Client: My target is the thyroglobulin type-1 domain of human insulin-like growth factor-binding protein 5: QGPCRRHMEASLQELKASPRMVPRAVYLPNCDRKGFYKRKQCKPSRGRKRGICWCVDKYGMKLPGMEYVDGDFQC

My starting design is a 73-residue minibinder: SGAERAELRRVQREARGVVRAFIRKQKREMRAAGMSAEETARTAQQISEDLMAYVSMADTDDLLVVIRVLRQP

Computed backbone of the complex, before any changes:
């Protein structure tokens, strides 16, 4: 499996195993069909429907730039 | 395609059901671990909102992983 899919599965397993150590916002990566990272990654923004997003390469390495509220911006 | 969108809606519905069942299980484990009723409810709601938001924006392949992993004991 590709690195994004492995990351996603690992994050879900961690969530299952650690009920009392819950992160402030659950982040699961957004993967393409081949299991690599989509260029745009988003996590939930508490109390809002839109997430907070950033740009990564296909291996999940954060590219330079600020996080932004999900919208029309393209990576 | 229309068939792909229909499959996505079906898988989203299944994923939401799996998330609800997972949250019920996690609440029992939080209480067993000594969390108060208030802490348990607040934490479970935060996790549920985050997972449901993810389900709303994920594609079918990601949702199938969510279903498989969260359904496991």
């Amino acid at each position: 499996q590709g690195p994004c899919r492995r990351h996603m599965e690992a994050s879900l397993q961690e969530l299952k195993a650690s009920p009392r150590m819950v992160p402030r916002a659950v982040y699961l990566p957004n993967c393409d069909r081949k299991g690599f990272y989509k260029r745009k990654q988003c996590k939930p923004s508490r109390g809002r429907k839109r997430g907070i997003c950033w740009c990564v390469d296909k291996y999940g390495m954060k590219l330079p730039g600020m996080e932004y509220v999900d919208g029309d911006f393209q990576c | 395609s229309g068939a792909e969108r229909a499959e996505l809606r079906r898988v989203q519905r299944e994923a939401r059901g799996v998330v609800r069942a997972f949250i019920r299980k996690q609440k029992r484990e939080m209480r067993a671990a000594g969390m108060s009723a208030e802490e348990t409810a607040r934490t479970a709601q935060q996790i549920s909102e985050d997972l449901m938001a993810y389900v709303s924006m994920a594609d079918t392949d990601d949702l199938l992983v969510v279903i498989r992993v969260l359904r496991q004991p």

Where do they meet?

Consultant: All the structures and binding outcomes we discuss are computed, and none is measured. The binder's three helices cover a target helix and the loops after it. The target offers a nonpolar patch of Met8, Leu12, Leu15, Val26 and Leu28, a loop running through Pro19 to Pro23, and charged residues including Arg5, Glu9, Lys16, Arg33, Lys38 and Arg46.

Client: What does Asp61→His do, in the binder's third helix?

Consultant: That candidate ranks higher than the start. Aspartate only grazes the target's Arg5 and Arg33, whereas histidine rests against Arg33. A ring can lie along an arginine side chain, which may be worth more here than a loosely placed negative charge. His61 is carried forward.

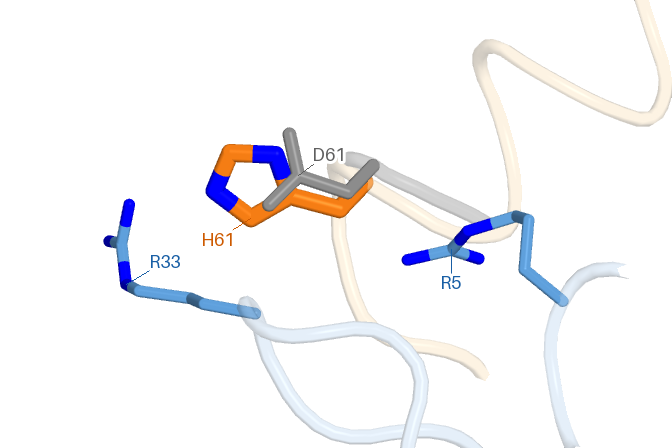
Asp61→His, with the old side chain in gray, the new one in orange and the target's Arg5 and Arg33 in blue. The close-ups each come from a single predicted structure, whose polar contacts are dashed; the text goes by what most predictions agree on, which may be fewer bonds.

Client: And Glu39→Gln, in the second helix?

Consultant: It ranks slightly higher, so Gln39 joins His61 in the best design so far. The swap removes a charge, but neither side chain has a steady target contact. Elsewhere, binder Met35 and Thr43 gain contacts along the target's Arg20 to Val22, while binder Gln26 loses a backbone hydrogen bond to target Leu15. Any benefit is probably indirect.

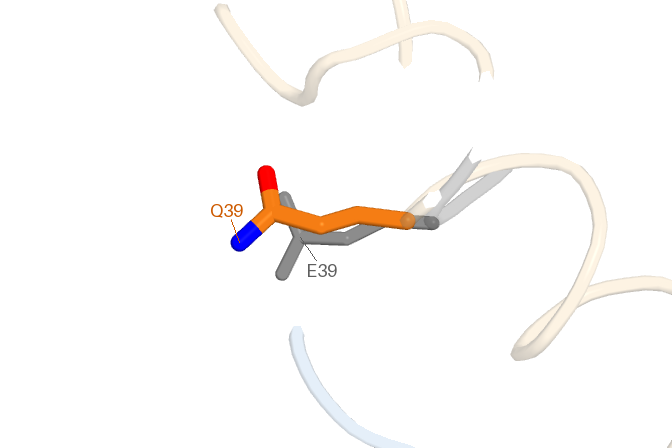
Glu39→Gln, with no target residue near enough to be drawn.

Client: What about Pro73→Asn, at the binder's C-terminus?

Consultant: The ranking is about the same, and Pro73 stays. Both residues merely brush the target's Lys16, so the new amide appears to find no useful partner.

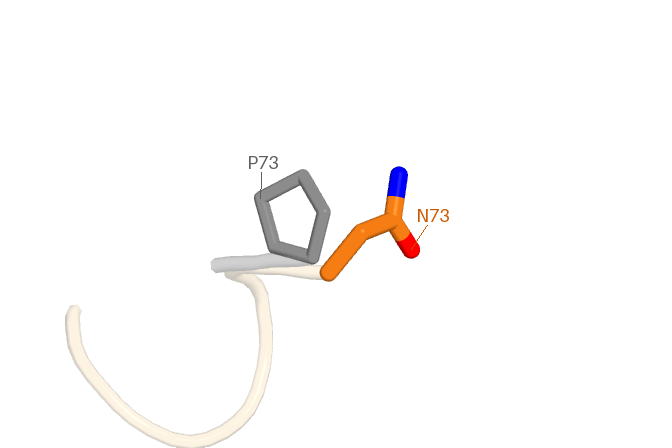
Pro73→Asn, with no target residue within drawing range.

Client: How does Gln46→Val fare, in the second helix?

Consultant: It comes out about level, and Gln46 remains. Glutamine lies against the target's Pro23, Arg24 and Arg46, while the shorter valine keeps only Pro23. Binder Thr43 also picks up that proline. Either the arginine contacts contribute little or shifts elsewhere offset their loss.

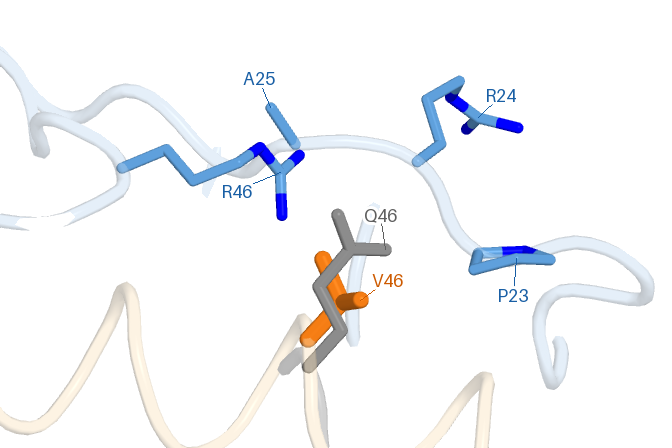
Gln46→Val beside the target's Pro23, Arg24, Ala25 and Arg46.

Client: Back at the terminus, what about Pro73→Tyr?

Consultant: There is no real change in rank, so it isn't adopted. The ring settles against target Lys16, which proline hardly reaches. However, binder Arg68 comes near the like-charged target Arg5, and binder Met30 and Gln46 lose contacts, which may cancel the gain.

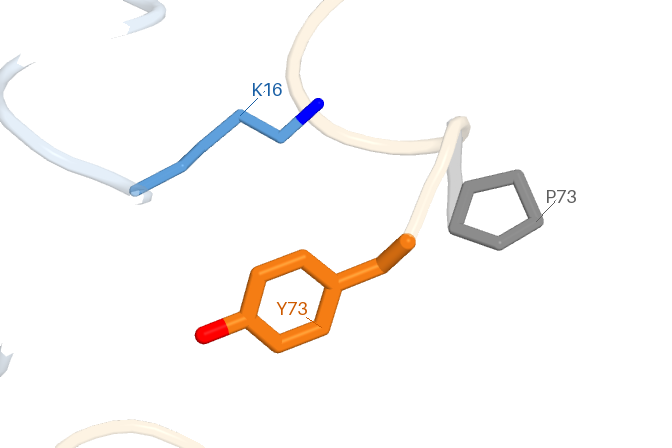
Pro73→Tyr beside the target's Lys16.

Client: What happens with Phe22→Trp, in the first helix?

Consultant: This candidate ranks lower, so Phe22 stays. Either ring sits against the target's Leu15 and Lys16, but the surroundings shift. Binder Glu29, Met35 and Thr43 lose contacts with the target loop, while others form, including a salt bridge from binder Glu4 to target Arg33. The larger ring may disturb how the helices sit.

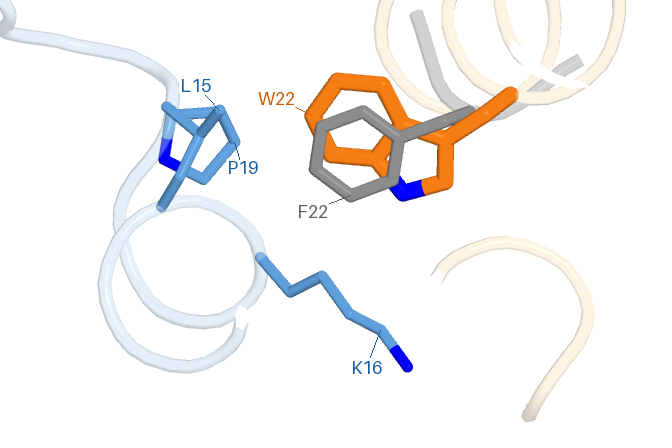
Phe22→Trp with the target's Leu15, Lys16 and Pro19.

Client: And Arg42→Phe, in the second helix?

Consultant: It roughly ties with the best design so far and is left out. Phenylalanine covers target Pro23, which arginine only skims. Aromatic rings often suit proline, but neighboring binder residues Thr43 and Gln46 lose their contacts with target Val22 and Arg24, so this looks like a trade.

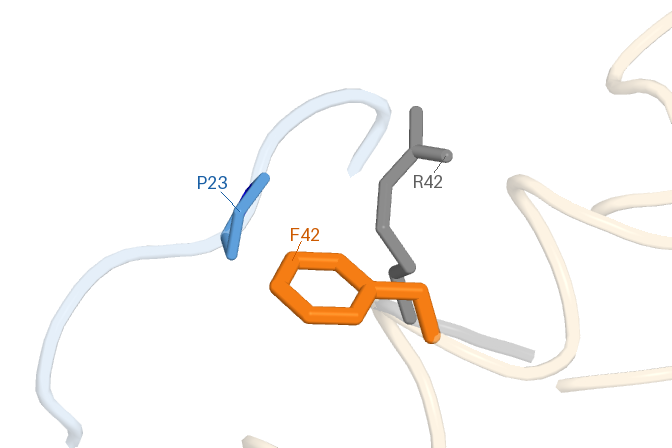
Arg42→Phe next to the target's Pro23.

Client: What does Asp62→Thr do, in the third helix?

Consultant: The rank hardly moves, and Asp62 is retained. Aspartate forms a salt bridge with target Arg5, touches Met8 and hydrogen-bonds to the backbone of Cys31. Threonine has just a hydrogen bond to Arg5. A neutral polar partner for that arginine may therefore be enough.

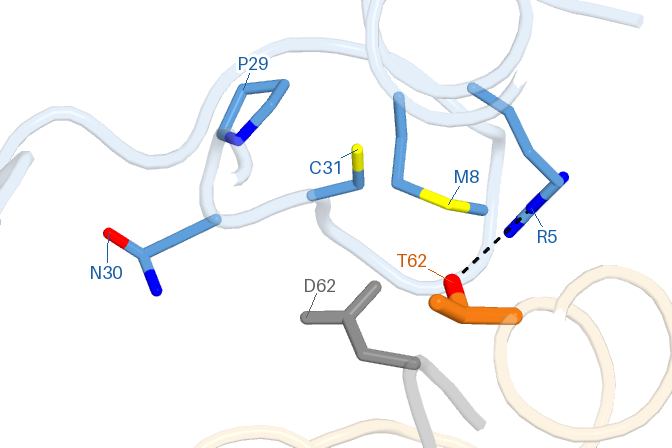
Asp62→Thr among the target's Arg5, Met8, Pro29, Asn30 and Cys31.

Client: How about Asp59→Ala, in the loop before that helix?

Consultant: It ranks slightly higher, and Ala59 is carried forward with His61 and Gln39. The salt bridge to target Lys38 gives way to a glancing contact, while binder Asp62 gains packing against target Cys31. An exposed salt bridge can return little once its charges shed water, and alanine may let the neighboring helix settle closer.

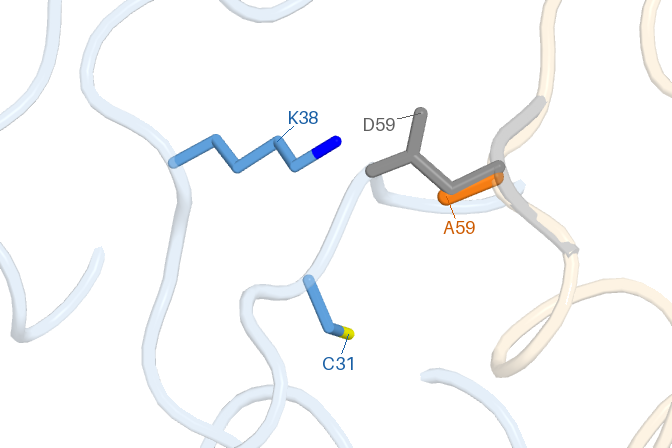
Asp59→Ala near the target's Cys31 and Lys38.

Client: On that background, what does Gln46→Tyr give?

Consultant: Much the same rank, so glutamine stays. Tyrosine keeps the contacts with target Pro23, Arg24 and Arg46, but lacks the hydrogen bond that glutamine now makes to the Arg24 backbone. Added packing by binder Arg42 and Met57 may compensate, or that bond may matter little.

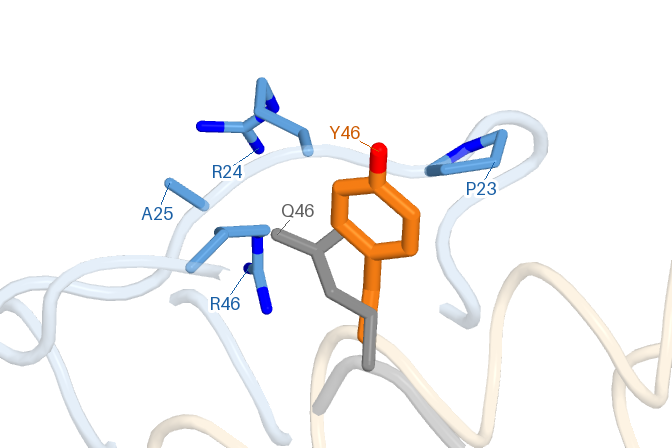
Gln46→Tyr with the target's Pro23, Arg24, Ala25 and Arg46.

Client: And Leu51→Phe, in the second helix?

Consultant: That one ranks lower, and Leu51 is kept. Leucine meets target Leu15, and phenylalanine reaches Leu12 and Leu28 as well. Yet binder Met35 and Thr43 lose contacts along the target's Arg20 to Val22. Extra bulk in the middle of the interface plausibly spoils the fit at its edge, even though the chemistry suits the patch.

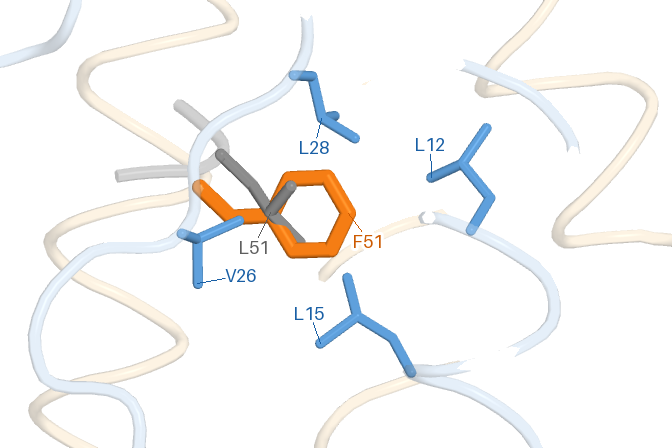
Leu51→Phe among the target's Leu12, Leu15, Val26 and Leu28.

Client: What about Gln26→Met, in the first helix?

Consultant: The ranking is essentially unchanged, and the swap is dropped. Glutamine sits loosely beside the target's Leu15, Lys16 and Ser18 to Arg20, and methionine finds no lasting contact. Binder Thr43 shifts from target Val22 toward Met21 and Pro23, with no evident net benefit.

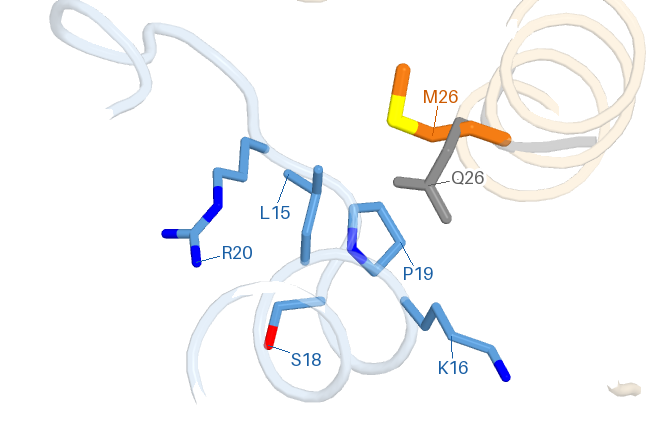
Gln26→Met near the target's Leu15, Lys16, Ser18, Pro19 and Arg20.

Client: And Gln26→Tyr?

Consultant: It also ranks about level, leaving Gln26 in place. Unlike the loosely placed glutamine, tyrosine leans on target Leu15 and Pro19 and hydrogen-bonds to the Ser18 backbone. Meanwhile binder Met35 and Thr43 give up contacts with target Arg20 to Val22, so the local gain may be paid for further along the loop.

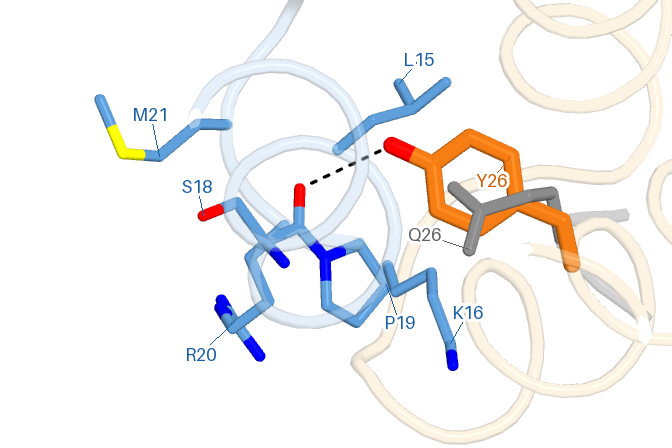
Gln26→Tyr with the target's Leu15, Lys16 and Ser18 through Met21.

Client: How does Tyr54→Val come out, in the second helix?

Consultant: About even with the best design so far, which keeps Tyr54. Tyrosine contacts target Met8 and Leu28 and hydrogen-bonds to the Pro29 backbone. Valine loses all of that and touches target Pro44 instead, as does binder Met57. The contacts don't readily explain why this costs so little.

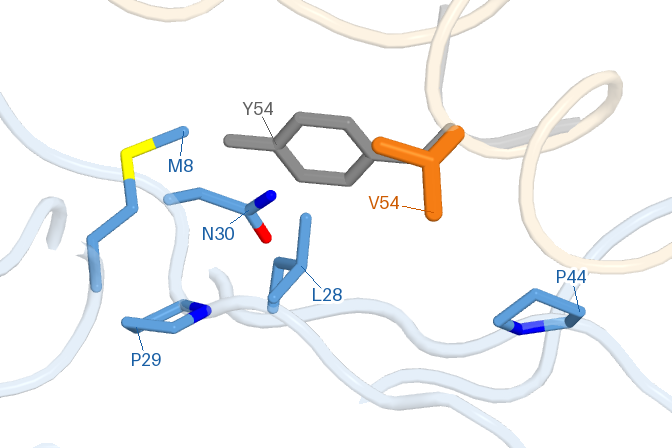
Tyr54→Val with the target's Met8, Leu28, Pro29, Asn30 and Pro44.

Client: What does Gln39→Ile do, earlier in that helix?

Consultant: It makes no appreciable difference to the rank, so Gln39 stays. Both side chains only graze target Met21, which suggests that a nonpolar residue has little surface to bury here.

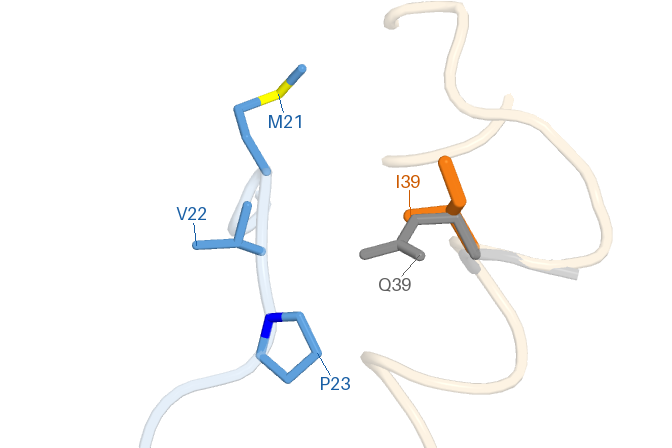
Gln39→Ile near the target's Met21, Val22 and Pro23.

Client: And Thr43→Trp, one turn along?

Consultant: The candidate ranks slightly lower, and Thr43 remains. Threonine fits against target Arg20 and Val22, while tryptophan keeps only Arg20. Nearby, binder Gln46 lets go of target Arg24 and hydrogen-bonds to target Arg46 instead. The bulky ring may fit this loop less comfortably.

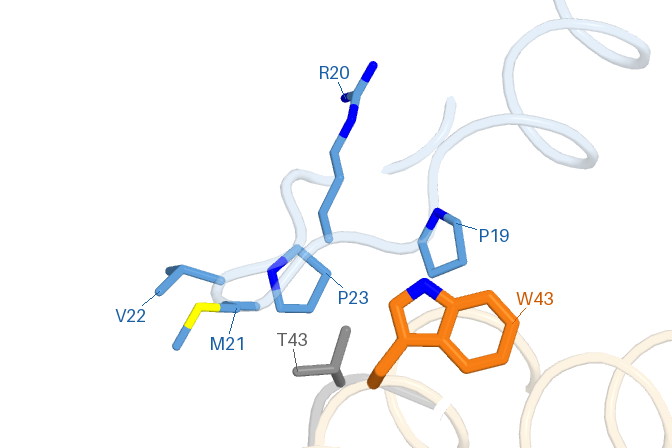
Thr43→Trp alongside the target's Pro19 through Pro23.

Client: What about Gln46→Met?

Consultant: Its rank is comparable, and it isn't taken up. Methionine covers the same target residues, Pro23, Arg24 and Arg46, without glutamine's hydrogen bond to the Arg24 backbone. Together with valine and tyrosine, this suggests the position doesn't need an amide.

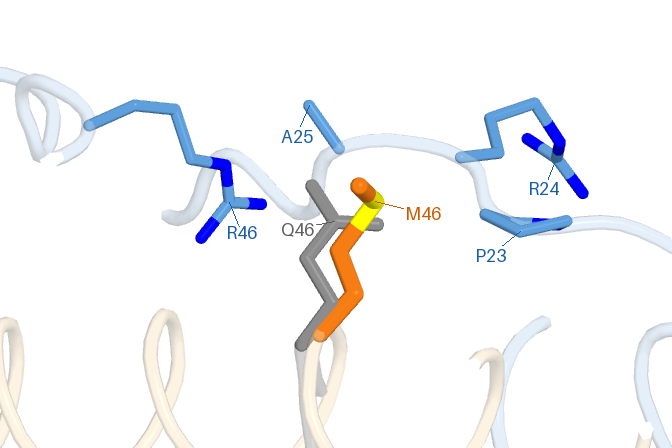
Gln46→Met beside the target's Pro23, Arg24, Ala25 and Arg46.

Client: How does Gln26→Leu fare?

Consultant: It ranks lower, so Gln26 stays. Leucine replaces glutamine's glancing contacts with packing against target Pro19, while binder Glu29 loses that proline and binder Met35 and Thr43 lose target Met21 and Arg20. Methionine and tyrosine also shuffle loop contacts without a penalty, so neither those losses nor nonpolar character clearly explains the drop.

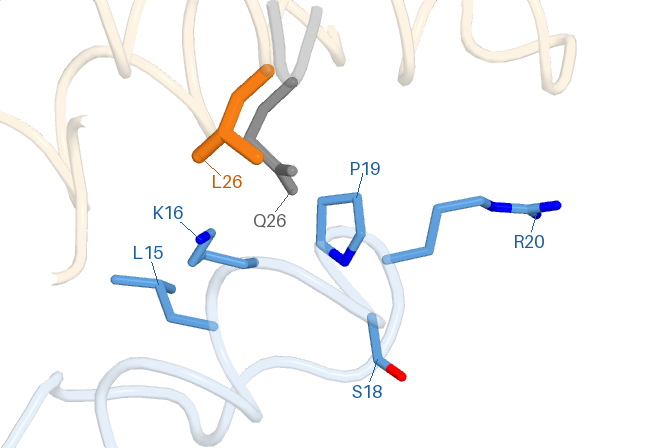
Gln26→Leu near the target's Leu15, Lys16, Ser18, Pro19 and Arg20.

Client: Which design is best overall?

Consultant: The one carrying Glu39→Gln/Asp59→Ala/Asp61→His: SGAERAELRRVQREARGVVRAFIRKQKREMRAAGMSAEQTARTAQQISEDLMAYVSMAATHDLLVVIRVLRQP

It ranks far higher than the start, and its interface is predicted with confidence. In this design, His61 lies against target Asp32 and Arg33 and hydrogen-bonds to the backbones of Cys31 and Asp32.

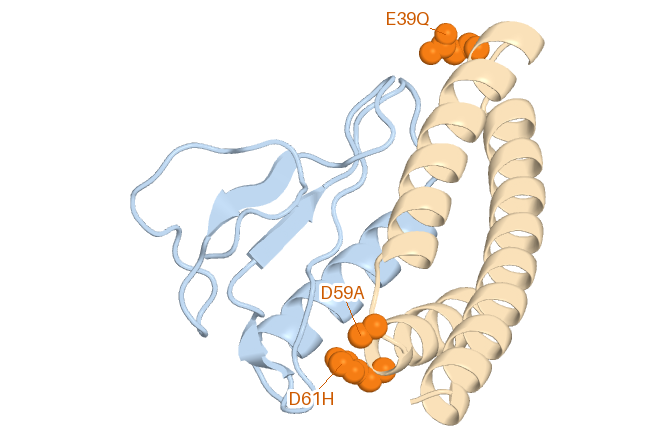
The whole final complex, with the target in pale blue, the binder in pale orange and the side chains that differ from the start as orange spheres.

Client: So what does this target want from a binder?

Consultant: The predictions favor a nonpolar center of moderate bulk, with binder Phe22, Ile47, Leu51, Val65, Val69 and Leu70 covering the target helix around Met8, Leu12 and Leu15. Around it, binder Glu49 and Asp50 pair with target Arg46, binder Asp62 with target Arg5, and binder Arg68 with target Glu9. Most of these positions are never varied, so their importance is inferred from the modelled structure.

The predictions also favor histidine at binder position 61 and, more mildly, alanine at 59 and a neutral residue at 39. Each removes a negative charge, but that is no general rule, since threonine at 62 leaves the rank about where it was. Binder positions 42, 46, 54 and 73 tolerate the swaps tried without benefiting from them.

Avoid tryptophan at 22, phenylalanine at 51, leucine at 26 and, less strongly, tryptophan at 43. Judge a larger side chain by the whole interface, because new local contacts here often come with lost ones along the target's Pro19 to Arg24 loop and no gain in predicted binding.